Client: Which part of the target does this binder cover? The target is a MerR family transcriptional regulator from unclassified Rhodococcus, possibly one domain of it, and the binder is a 91-residue minibinder.
Target sequence: MTEQLTEPDAALYVDRSIRTLKHWRSRGDITAEKDGPGRILYRTTDLDAALALQAERYLARPKGGRPRRNT
Starting binder sequence: SSAERERLKDQMLAALAAGDDERFLRLGERLLAVGFPGATSPRDLRNIRELRAGFRAVVTLPPGEQEAAFLAVYRYFKLLVHRFEERRAAQ

Co-folded model of the target and the binder:
Amino acid sequence: MTEQLTEPDAALYVDRSIRTLKHWRSRGDITAEKDGPGRILYRTTDLDAALALQAERYLARPKGGRPRRNT
Amino acid sequence: SSAERERLKDQMLAALAAGDDERFLRLGERLLAVGFPGATSPRDLRNIRELRAGFRAVVTLPPGEQEAAFLAVYRYFKLLVHRFEERRAAQ
């Protein structure tokens, strides 16, 4: 199932804050697109991949480090 | 309710882990009923049909791929439930 979502809908979809989505975009975990009016859009498949990437990083984390926000 | 949907999600994950496809799909029907109570519009019925097809597709995947595929369908289910609830609140 593939759909393009606005930032508020994308945040709902991944169960994260919009701030977390901006953080993911800033560090290259996801690429957003723009529609005709210039709104930021995310594909559901790219959001799914970004979530999988966070889970992989968590499993590969150095043990004993502080938990990070916005993941 | 949201709590019932999350409980069904956990039961569906357990059914996948057990390889119990019949239980998984039965729980999927219950999840759809809980998420879209009283749905009758063509849009809502189409959304339910797509989600059901999504759940059916999960059990055809290799076992190692099923959890991620289910979670993607479940995320889309939550979005569609939110939209369904918003449309009903606006009437």

Consultant: It covers a patch that is both greasy and acidic. The target's Met1, Leu5, Leu12, Tyr13 and Leu51 offer hydrophobic or aromatic surface, while its Glu3, Asp9, Asp15 and Asp48 bring negative charge. The binder answers mostly with helix 4: Arg75 pairs with the target's Asp48, Arg83 with its Glu3 and Asp9, and Tyr76 and Leu79 cover its greasier parts. Helix 3 adds a smaller contact at Met1. Every structure and binding effect we discuss is computed, not measured.

Client: The first step makes two edits to that starting design, the first parent: K9Q in helix 1 and Q66R in helix 4. What happens?

Consultant: The pair is predicted to be strongly deleterious, so the parent stays. Neither Lys9 nor Gln66 has a steady contact with the target, and with both edits the binder can no longer be placed reliably. One edit removes a positive charge and the other adds one, but the contacts don't explain the drop.

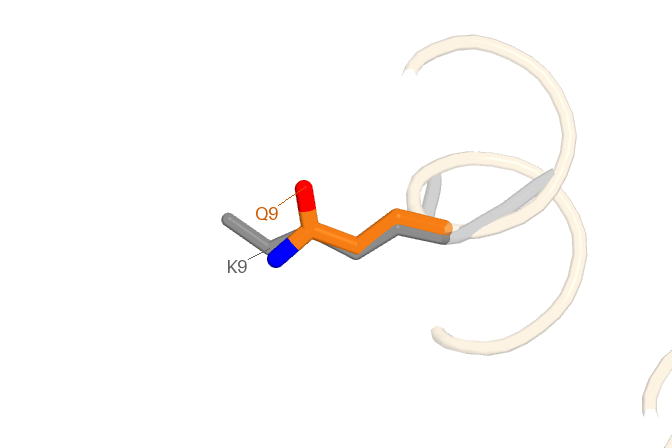
K9Q on the parent's pose, old side chain gray and new one orange; no target residue, which would be blue, is close enough to be drawn. Only one of the repeated predictions is pictured each time, with dashes for its possible hydrogen bonds; the text goes by what most predictions agree on, which may be fewer bonds.

Client: The next step pairs E50D in helix 3 with R83L in helix 4. How does that fare?

Consultant: The modelled interface deteriorates badly, and the parent is kept. The binder's Arg83 forms salt bridges with the target's Glu3 and Asp9, whereas Glu50 only grazes Met1. Leucine carries no charge to pair with those acids, which probably hurts, though E50D isn't tested separately. No dependable placement remains from which to read new contacts.

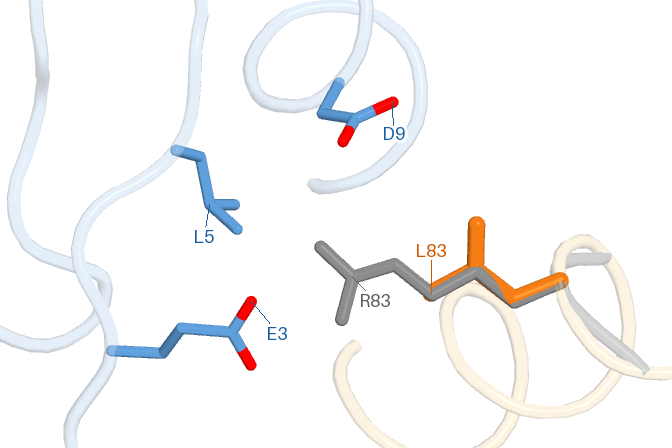
R83L on the parent's pose, near the target's Glu3, Leu5 and Asp9.

Client: Now R75Y and L79H, both in helix 4?

Consultant: Strongly deleterious, by prediction; the parent is unchanged. In it, Arg75 lies against the target's Tyr13 and Leu51 and pairs with Asp48, while Leu79 covers Leu5 and Asp9. Tyrosine lacks arginine's positive charge, and histidine is more polar than leucine. Either loss could matter, but the two aren't separated, and the model loses its hold on the binding position.

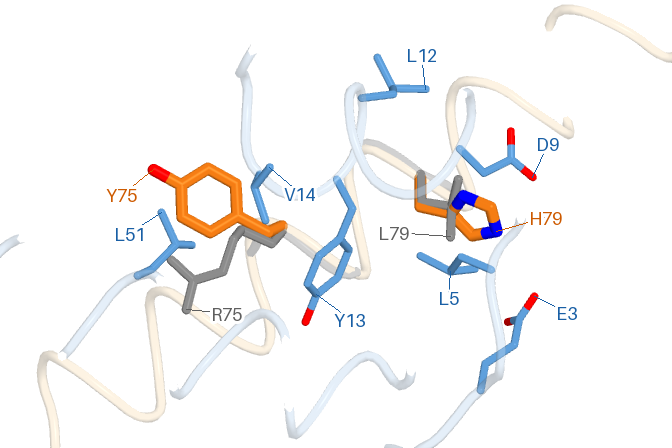
L79H and R75Y on the parent's pose, with the target's Leu5, Asp9, Tyr13 and Leu51 among the residues drawn.

Client: What if Arg75 becomes histidine instead, with E50D alongside: R75H and E50D?

Consultant: This too is predicted to be deleterious, by a wide margin, and the parent holds. Arg75 again gives up its place beside the target's Tyr13, Leu51 and Asp48. Histidine is smaller and usually much less charged, so it is likely a poorer partner for Asp48. E50D keeps its negative charge at a spot with only slight contact, but its share of the damage is unknown.

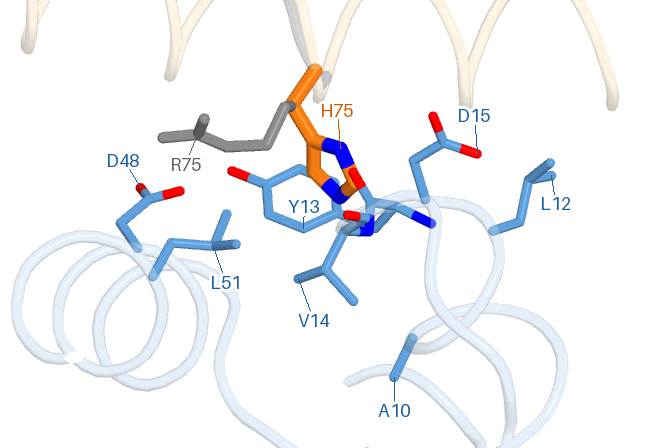
R75H on the parent's pose, with the target's Tyr13, Asp48 and Leu51 among the residues drawn.

Client: The following step combines E50H in helix 3 with A72E in helix 4. What is the prediction?

Consultant: A large deterioration, which leaves the parent in place. Glu50 has a marginal contact with the target's Met1, and Ala72 lightly meets Tyr13 and Asp48. A glutamate at 72 would bring negative charge towards the acidic Asp48, a likely source of repulsion. E50H may contribute as well; the binding position is too uncertain to tell.

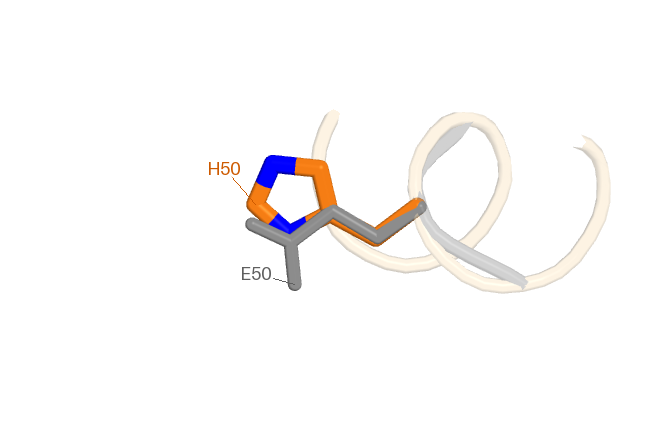
E50H on the parent's pose, with no target residue close enough to be drawn.

Client: Next come G54D in helix 3 and Y76V in helix 4. Better or worse?

Consultant: Much worse, as predicted, so neither edit is carried forward. The binder's Tyr76 lies against the target's Met1, Glu3 and Tyr13 and hydrogen-bonds to Glu3; Gly54 has only a slight contact with Met1. Valine has neither the aromatic ring nor the hydroxyl of tyrosine, which may cost much of that contact. G54D adds a negative charge at the same time, so blame can't be assigned.

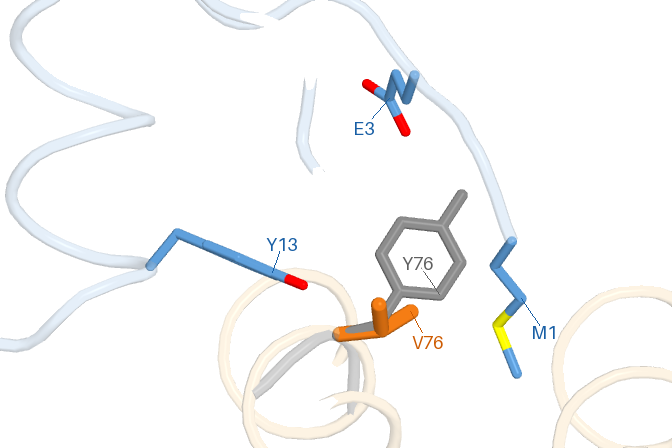
Y76V on the parent's pose, beside the target's Met1, Glu3 and Tyr13.

Client: And Y76I with K78N, both in helix 4?

Consultant: The pair is predicted to be highly deleterious, and the parent remains. Isoleucine, like valine, lacks tyrosine's ring and hydroxyl at a position that meets the target's Met1, Glu3 and Tyr13. Asparagine also removes the positive charge of Lys78, which sits lightly against Asp15. Both losses are plausible causes, but the model gives no trustworthy arrangement to choose between them.

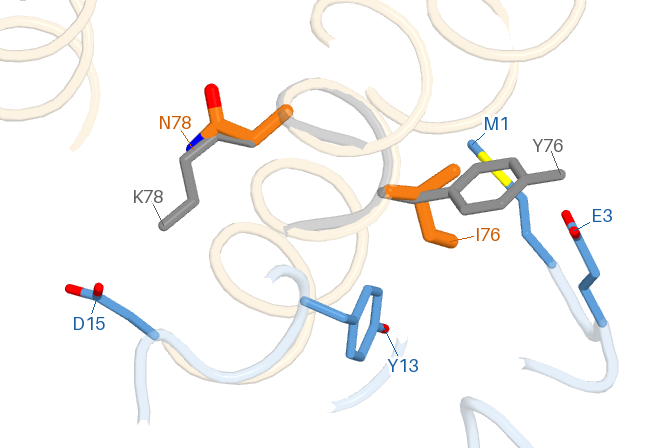
Y76I and K78N on the parent's pose, near the target's Met1, Glu3, Tyr13 and Asp15.

Client: Position 78 comes up again, now as K78R, together with F84S further along helix 4. What does that do?

Consultant: It is predicted to be beneficial, a plain gain, and both edits enter the parent. Lys78 only grazes the target's Asp15; Arg78 packs against it, forms a salt bridge with it and hydrogen-bonds to the backbone of Leu12. Position 84 has no steady target contact before or after, and Val73 loses its packing on Met1. Arginine's larger charged group probably helps beside Asp15, though F84S isn't ruled out as a contributor.

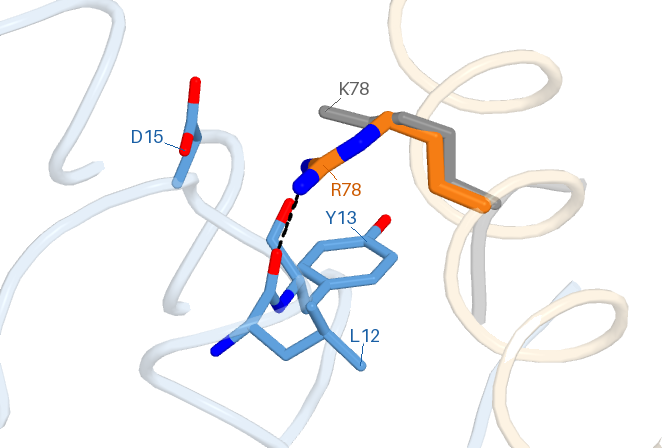
K78R beside the target's Leu12, Tyr13 and Asp15.

Client: On that new parent, the next step makes G54Y in helix 3 and R78H in helix 4. What follows?

Consultant: The modelled interface deteriorates sharply, and the parent keeps Gly54 and Arg78. Arg78 holds the target's Asp15 and the backbone of Leu12, while Gly54 is only lightly in touch with Met1. Histidine usually carries much less positive charge, so the link to Asp15 probably weakens. A bulky tyrosine replaces glycine in the same step, and the binder's position becomes unclear, so the causes stay mixed.

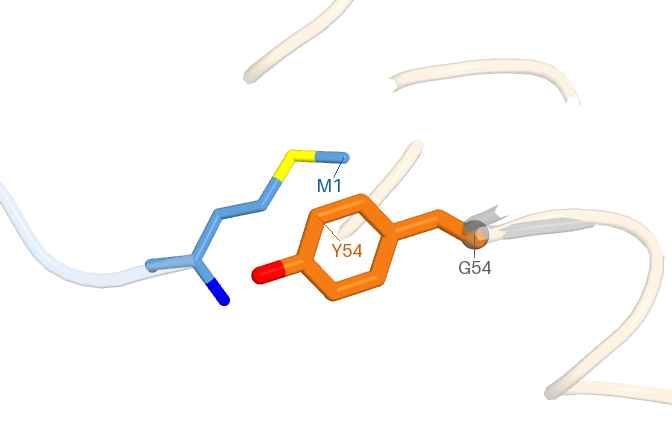
G54Y on the parent's pose, near the target's Met1.

Client: Then L51F in helix 3 with R78K in helix 4?

Consultant: Predicted to be deleterious, and heavily so; the parent stands. R78K gives up the arginine that engages the target's Asp15 and Leu12 backbone, but it keeps a positive charge. The starting design is placed well with lysine there, so that edit may not be the whole story. The binder's Leu51 packs on the target's Met1, and the bulkier phenylalanine may fit less well.

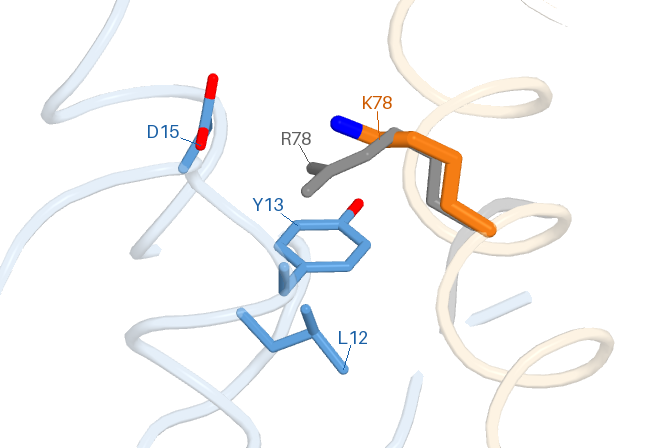
R78K beside the target's Leu12, Tyr13 and Asp15.

Client: Next, A72S and L79M, both in helix 4. How do they do?

Consultant: The interface improves in the model, plainly though not dramatically, and both edits are carried forward. Ala72 only brushes the target's Tyr13 and Asp48. Ser72 hydrogen-bonds to both, and its backbone also bonds to Tyr13. Met79 keeps Leu79's contacts with Leu5 and Asp9 and extends them to Leu12 and Tyr13.

There are costs: Tyr76 loses its hydrogen bond to Glu3, and Arg78 loses its salt bridge with Asp15 and its bond to the Leu12 backbone. The new polar and greasy contacts probably outweigh them, but the two edits can't be ranked.

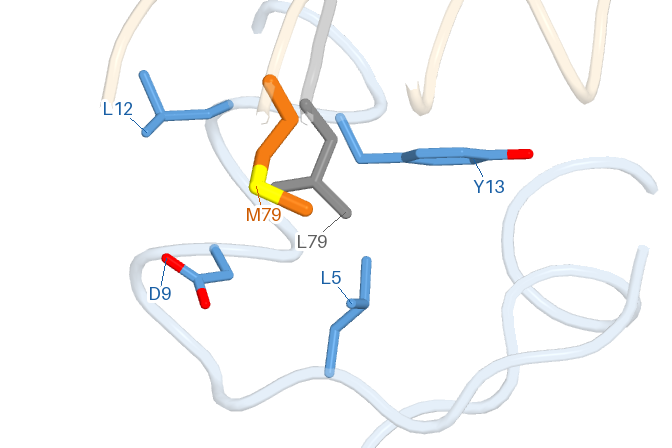
L79M against the target's Leu5, Asp9, Leu12 and Tyr13.

Client: With serine now in the parent, what do E50A in helix 3 and S72L in helix 4 do?

Consultant: Together they are predicted to be severely deleterious, so the parent is retained. Ser72 hydrogen-bonds to the target's Tyr13 and Asp48, and leucine's side chain can't replace those bonds. That is a likely cost. E50A removes a negative charge lying close to the target's Glu3, which might be expected to help, yet no relief shows in the outcome. The binder can't be positioned with any certainty.

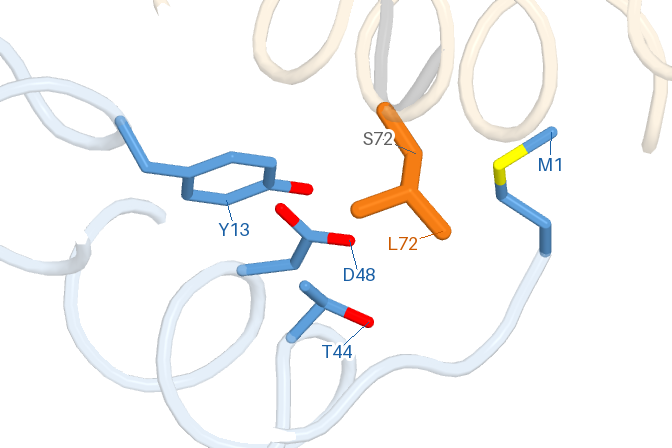
S72L on the parent's pose, with the target's Met1, Tyr13, Thr44 and Asp48.

Client: The next step edits L51M in helix 3 and E67A in helix 4. What does the model say?

Consultant: Strongly beneficial, by prediction, and both edits join the parent. The contacts account for only part of this. In the parent, the binder's Leu51 has no steady contact with the target; Met51 lightly touches Met1. Position 67 has no steady contact either way. Elsewhere, Arg78 regains its salt bridge with Asp15. Removing Glu67's negative charge may suit an acidic target surface, but that is a tentative reading, and the two edits aren't separated.

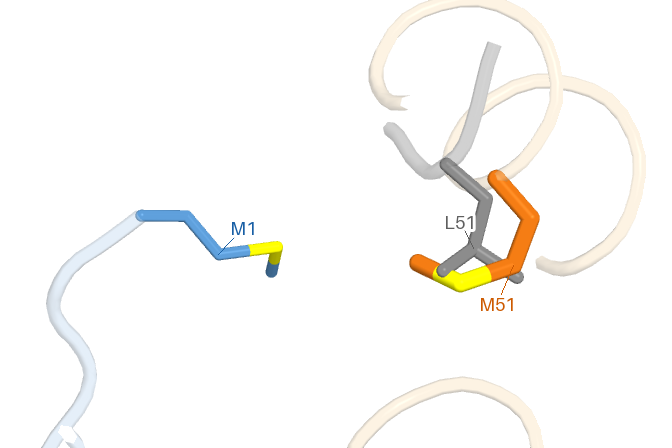
L51M beside the target's Met1.

Client: From there, Y76F and R83A in helix 4?

Consultant: The modelled interface deteriorates greatly, and the parent doesn't change. Arg83 pairs with the target's Asp9 and packs on Leu12; alanine is small and uncharged, so losing that pairing is a likely cause. Phenylalanine keeps Tyr76's ring but not its hydroxyl. Since Tyr76 has no listed hydrogen bond in this parent, the contacts don't show what Y76F costs.

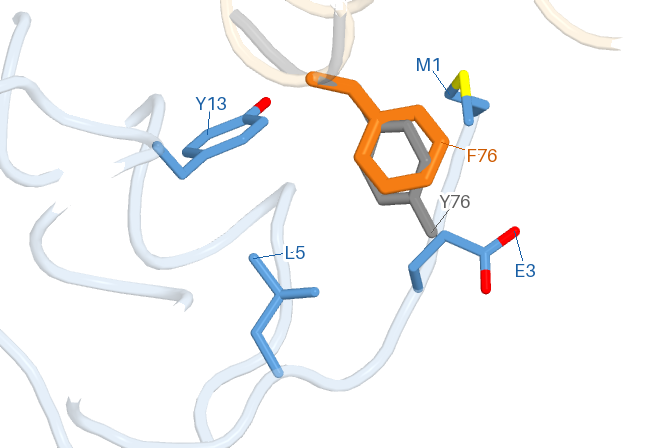
Y76F on the parent's pose, near the target's Met1, Glu3, Leu5 and Tyr13.

Client: Two neighbours change in the next step: R75W and Y76K. What is the outcome?

Consultant: The prediction is strongly deleterious, leaving the parent as it was. Tryptophan offers a large aromatic surface but not the charge with which Arg75 pairs with the target's Asp48. Y76K does bring a positive charge near Glu3, but gives up the aromatic ring that packs on Met1, Glu3 and Tyr13. Losing Arg75's charge probably matters, though the model no longer settles on a binding position and the edits remain tangled.

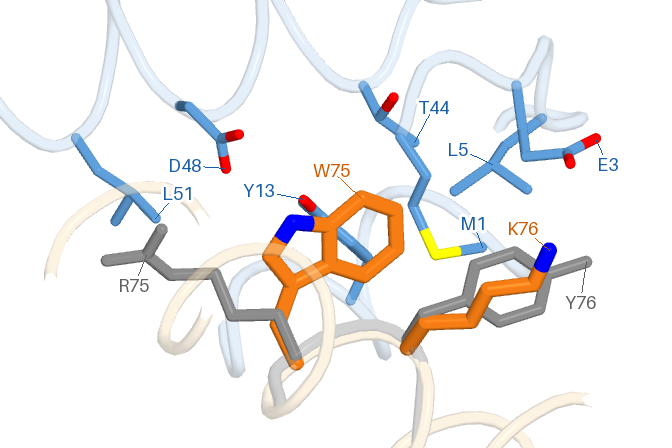
Y76K and R75W on the parent's pose, with the target's Met1, Glu3, Tyr13 and Asp48 among the residues drawn.

Client: What about S72A with M79L, which puts the starting residues back at both positions?

Consultant: It is predicted to be deleterious by a large margin, so serine and methionine stay in the parent. Here the binder is still placed clearly enough to compare. Ala72 keeps only light contact with the target's Tyr13 and Asp48, without serine's hydrogen bonds. Leu79 still packs on Leu5, Asp9 and Leu12, just as Met79 does.

Tyr76 regains a bond to Glu3 and Arg78 one to the Leu12 backbone, while Arg83 loses its packing on Leu12. The lost serine bonds are the likeliest reason, but M79L can't be cleared.

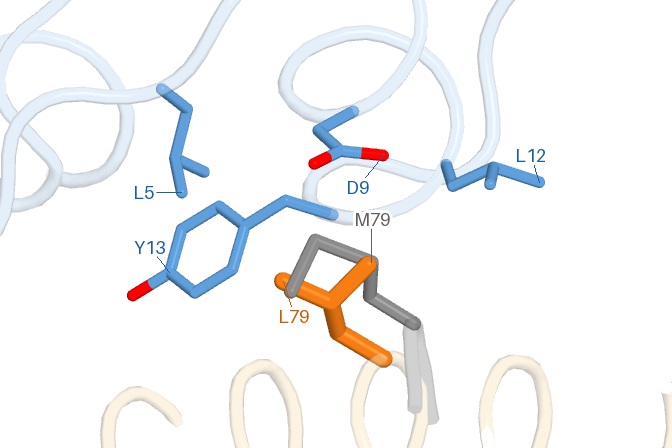
M79L against the target's Leu5, Asp9, Leu12 and Tyr13.

Client: Next, R75V and M79R, again in helix 4?

Consultant: This pair is predicted to be very deleterious, and the parent persists. Valine can't form the salt bridge that Arg75 makes with the target's Asp48. Arg79 puts a charge where Met79 packs on Leu5, Asp9 and Leu12; Asp9 might welcome it, but the greasy neighbours probably don't. With the binder no longer reliably placed, the two effects can't be weighed.

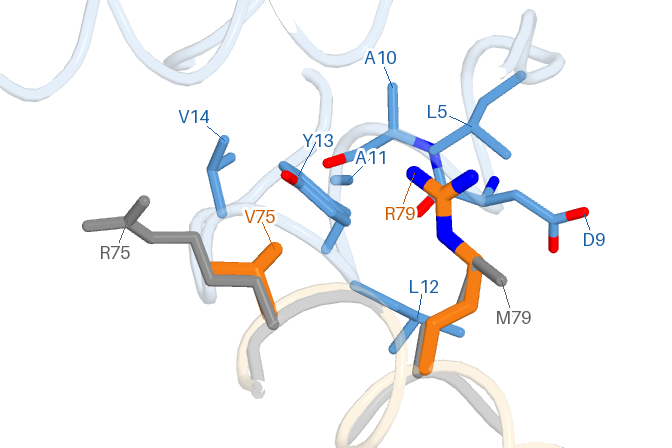
M79R and R75V on the parent's pose, with the target's Leu5, Asp9, Leu12 and Tyr13 among the residues drawn.

Client: And M79Y with H82V?

Consultant: The interface is predicted to worsen, plainly but less drastically than in the previous step, and the parent is kept. Tyr79 still covers the target's Leu5, Asp9 and Leu12, and it adds a hydrogen bond to Asp9. Val82 packs on Leu12, as His82 does. The one listed loss is Arg83's packing on Leu12, which may contribute but hardly explains the result by itself.

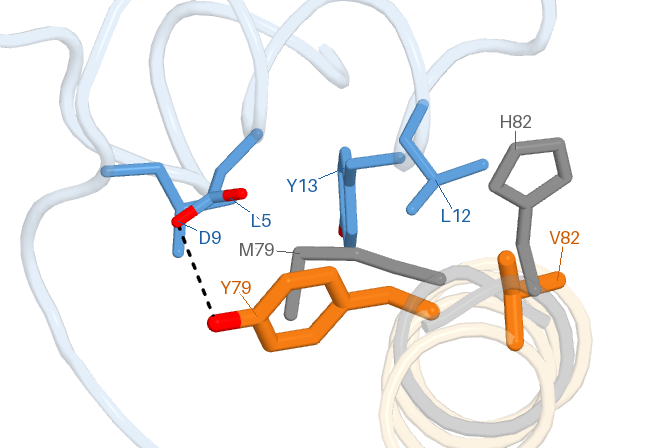
M79Y and H82V near the target's Leu5, Asp9, Leu12 and Tyr13.

Client: Which design is the overall best, then?

Consultant: The parent that already carries L51M and E67A, along with K78R, F84S, A72S and L79M. It is predicted to be far better than the starting design, and its modelled placement is confident.
Best binder sequence: SSAERERLKDQMLAALAAGDDERFLRLGERLLAVGFPGATSPRDLRNIREMRAGFRAVVTLPPGEQAAAFLSVYRYFRMLVHRSEERRAAQ

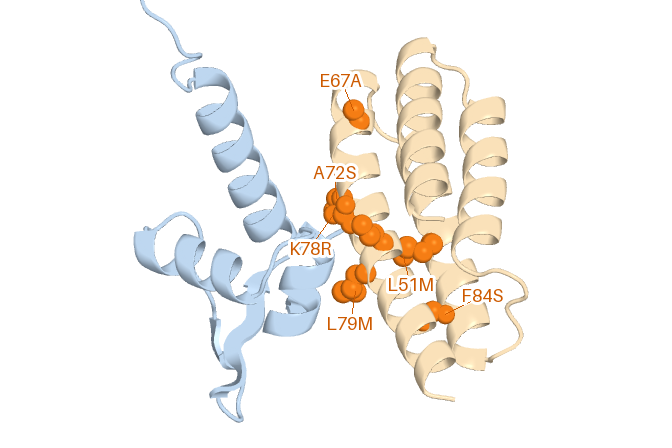
The whole complex, target pale blue and binder pale orange, with the side chains that differ from the start as orange spheres.

Client: So what does this target want from a binder?

Consultant: The predictions favor a helix that presents positive charge to the target's acids and greasy or aromatic surface between them. Position 75 wants arginine, facing Asp48 and packing on Tyr13 and Leu51: tyrosine, histidine, tryptophan and valine all fall in steps that include a second edit. Position 83 also favors arginine for Asp9, with leucine and alanine both in losing pairs. At 78, arginine suits Asp15 best, while asparagine, histidine and a return to lysine all sit in losing steps.

Position 76 favors tyrosine against Met1, Glu3 and Tyr13; valine, isoleucine, phenylalanine and lysine all appear in failures. Position 79 favors an uncharged, flexible, greasy side chain such as methionine. Histidine and arginine do badly there, and tyrosine's extra bond brings no predicted gain. Position 72 favors a small side chain that can hydrogen-bond to Tyr13 and Asp48: serine is preferred over alanine, while glutamate and leucine look unsuitable.

Helix 3 is harder to read. Methionine at 51 belongs to a strongly favored pair, but its contact is slight. Changes to Glu50 and Gly54 occur only in losing steps, so leaving both alone is the cautious choice, even though their contacts don't explain why. What to avoid is clearer: extra negative charge near Asp48, and the loss of the arginines that meet the target's acids. Because every step pairs two edits, these remain predicted preferences, and single-edit tests would be needed to separate them.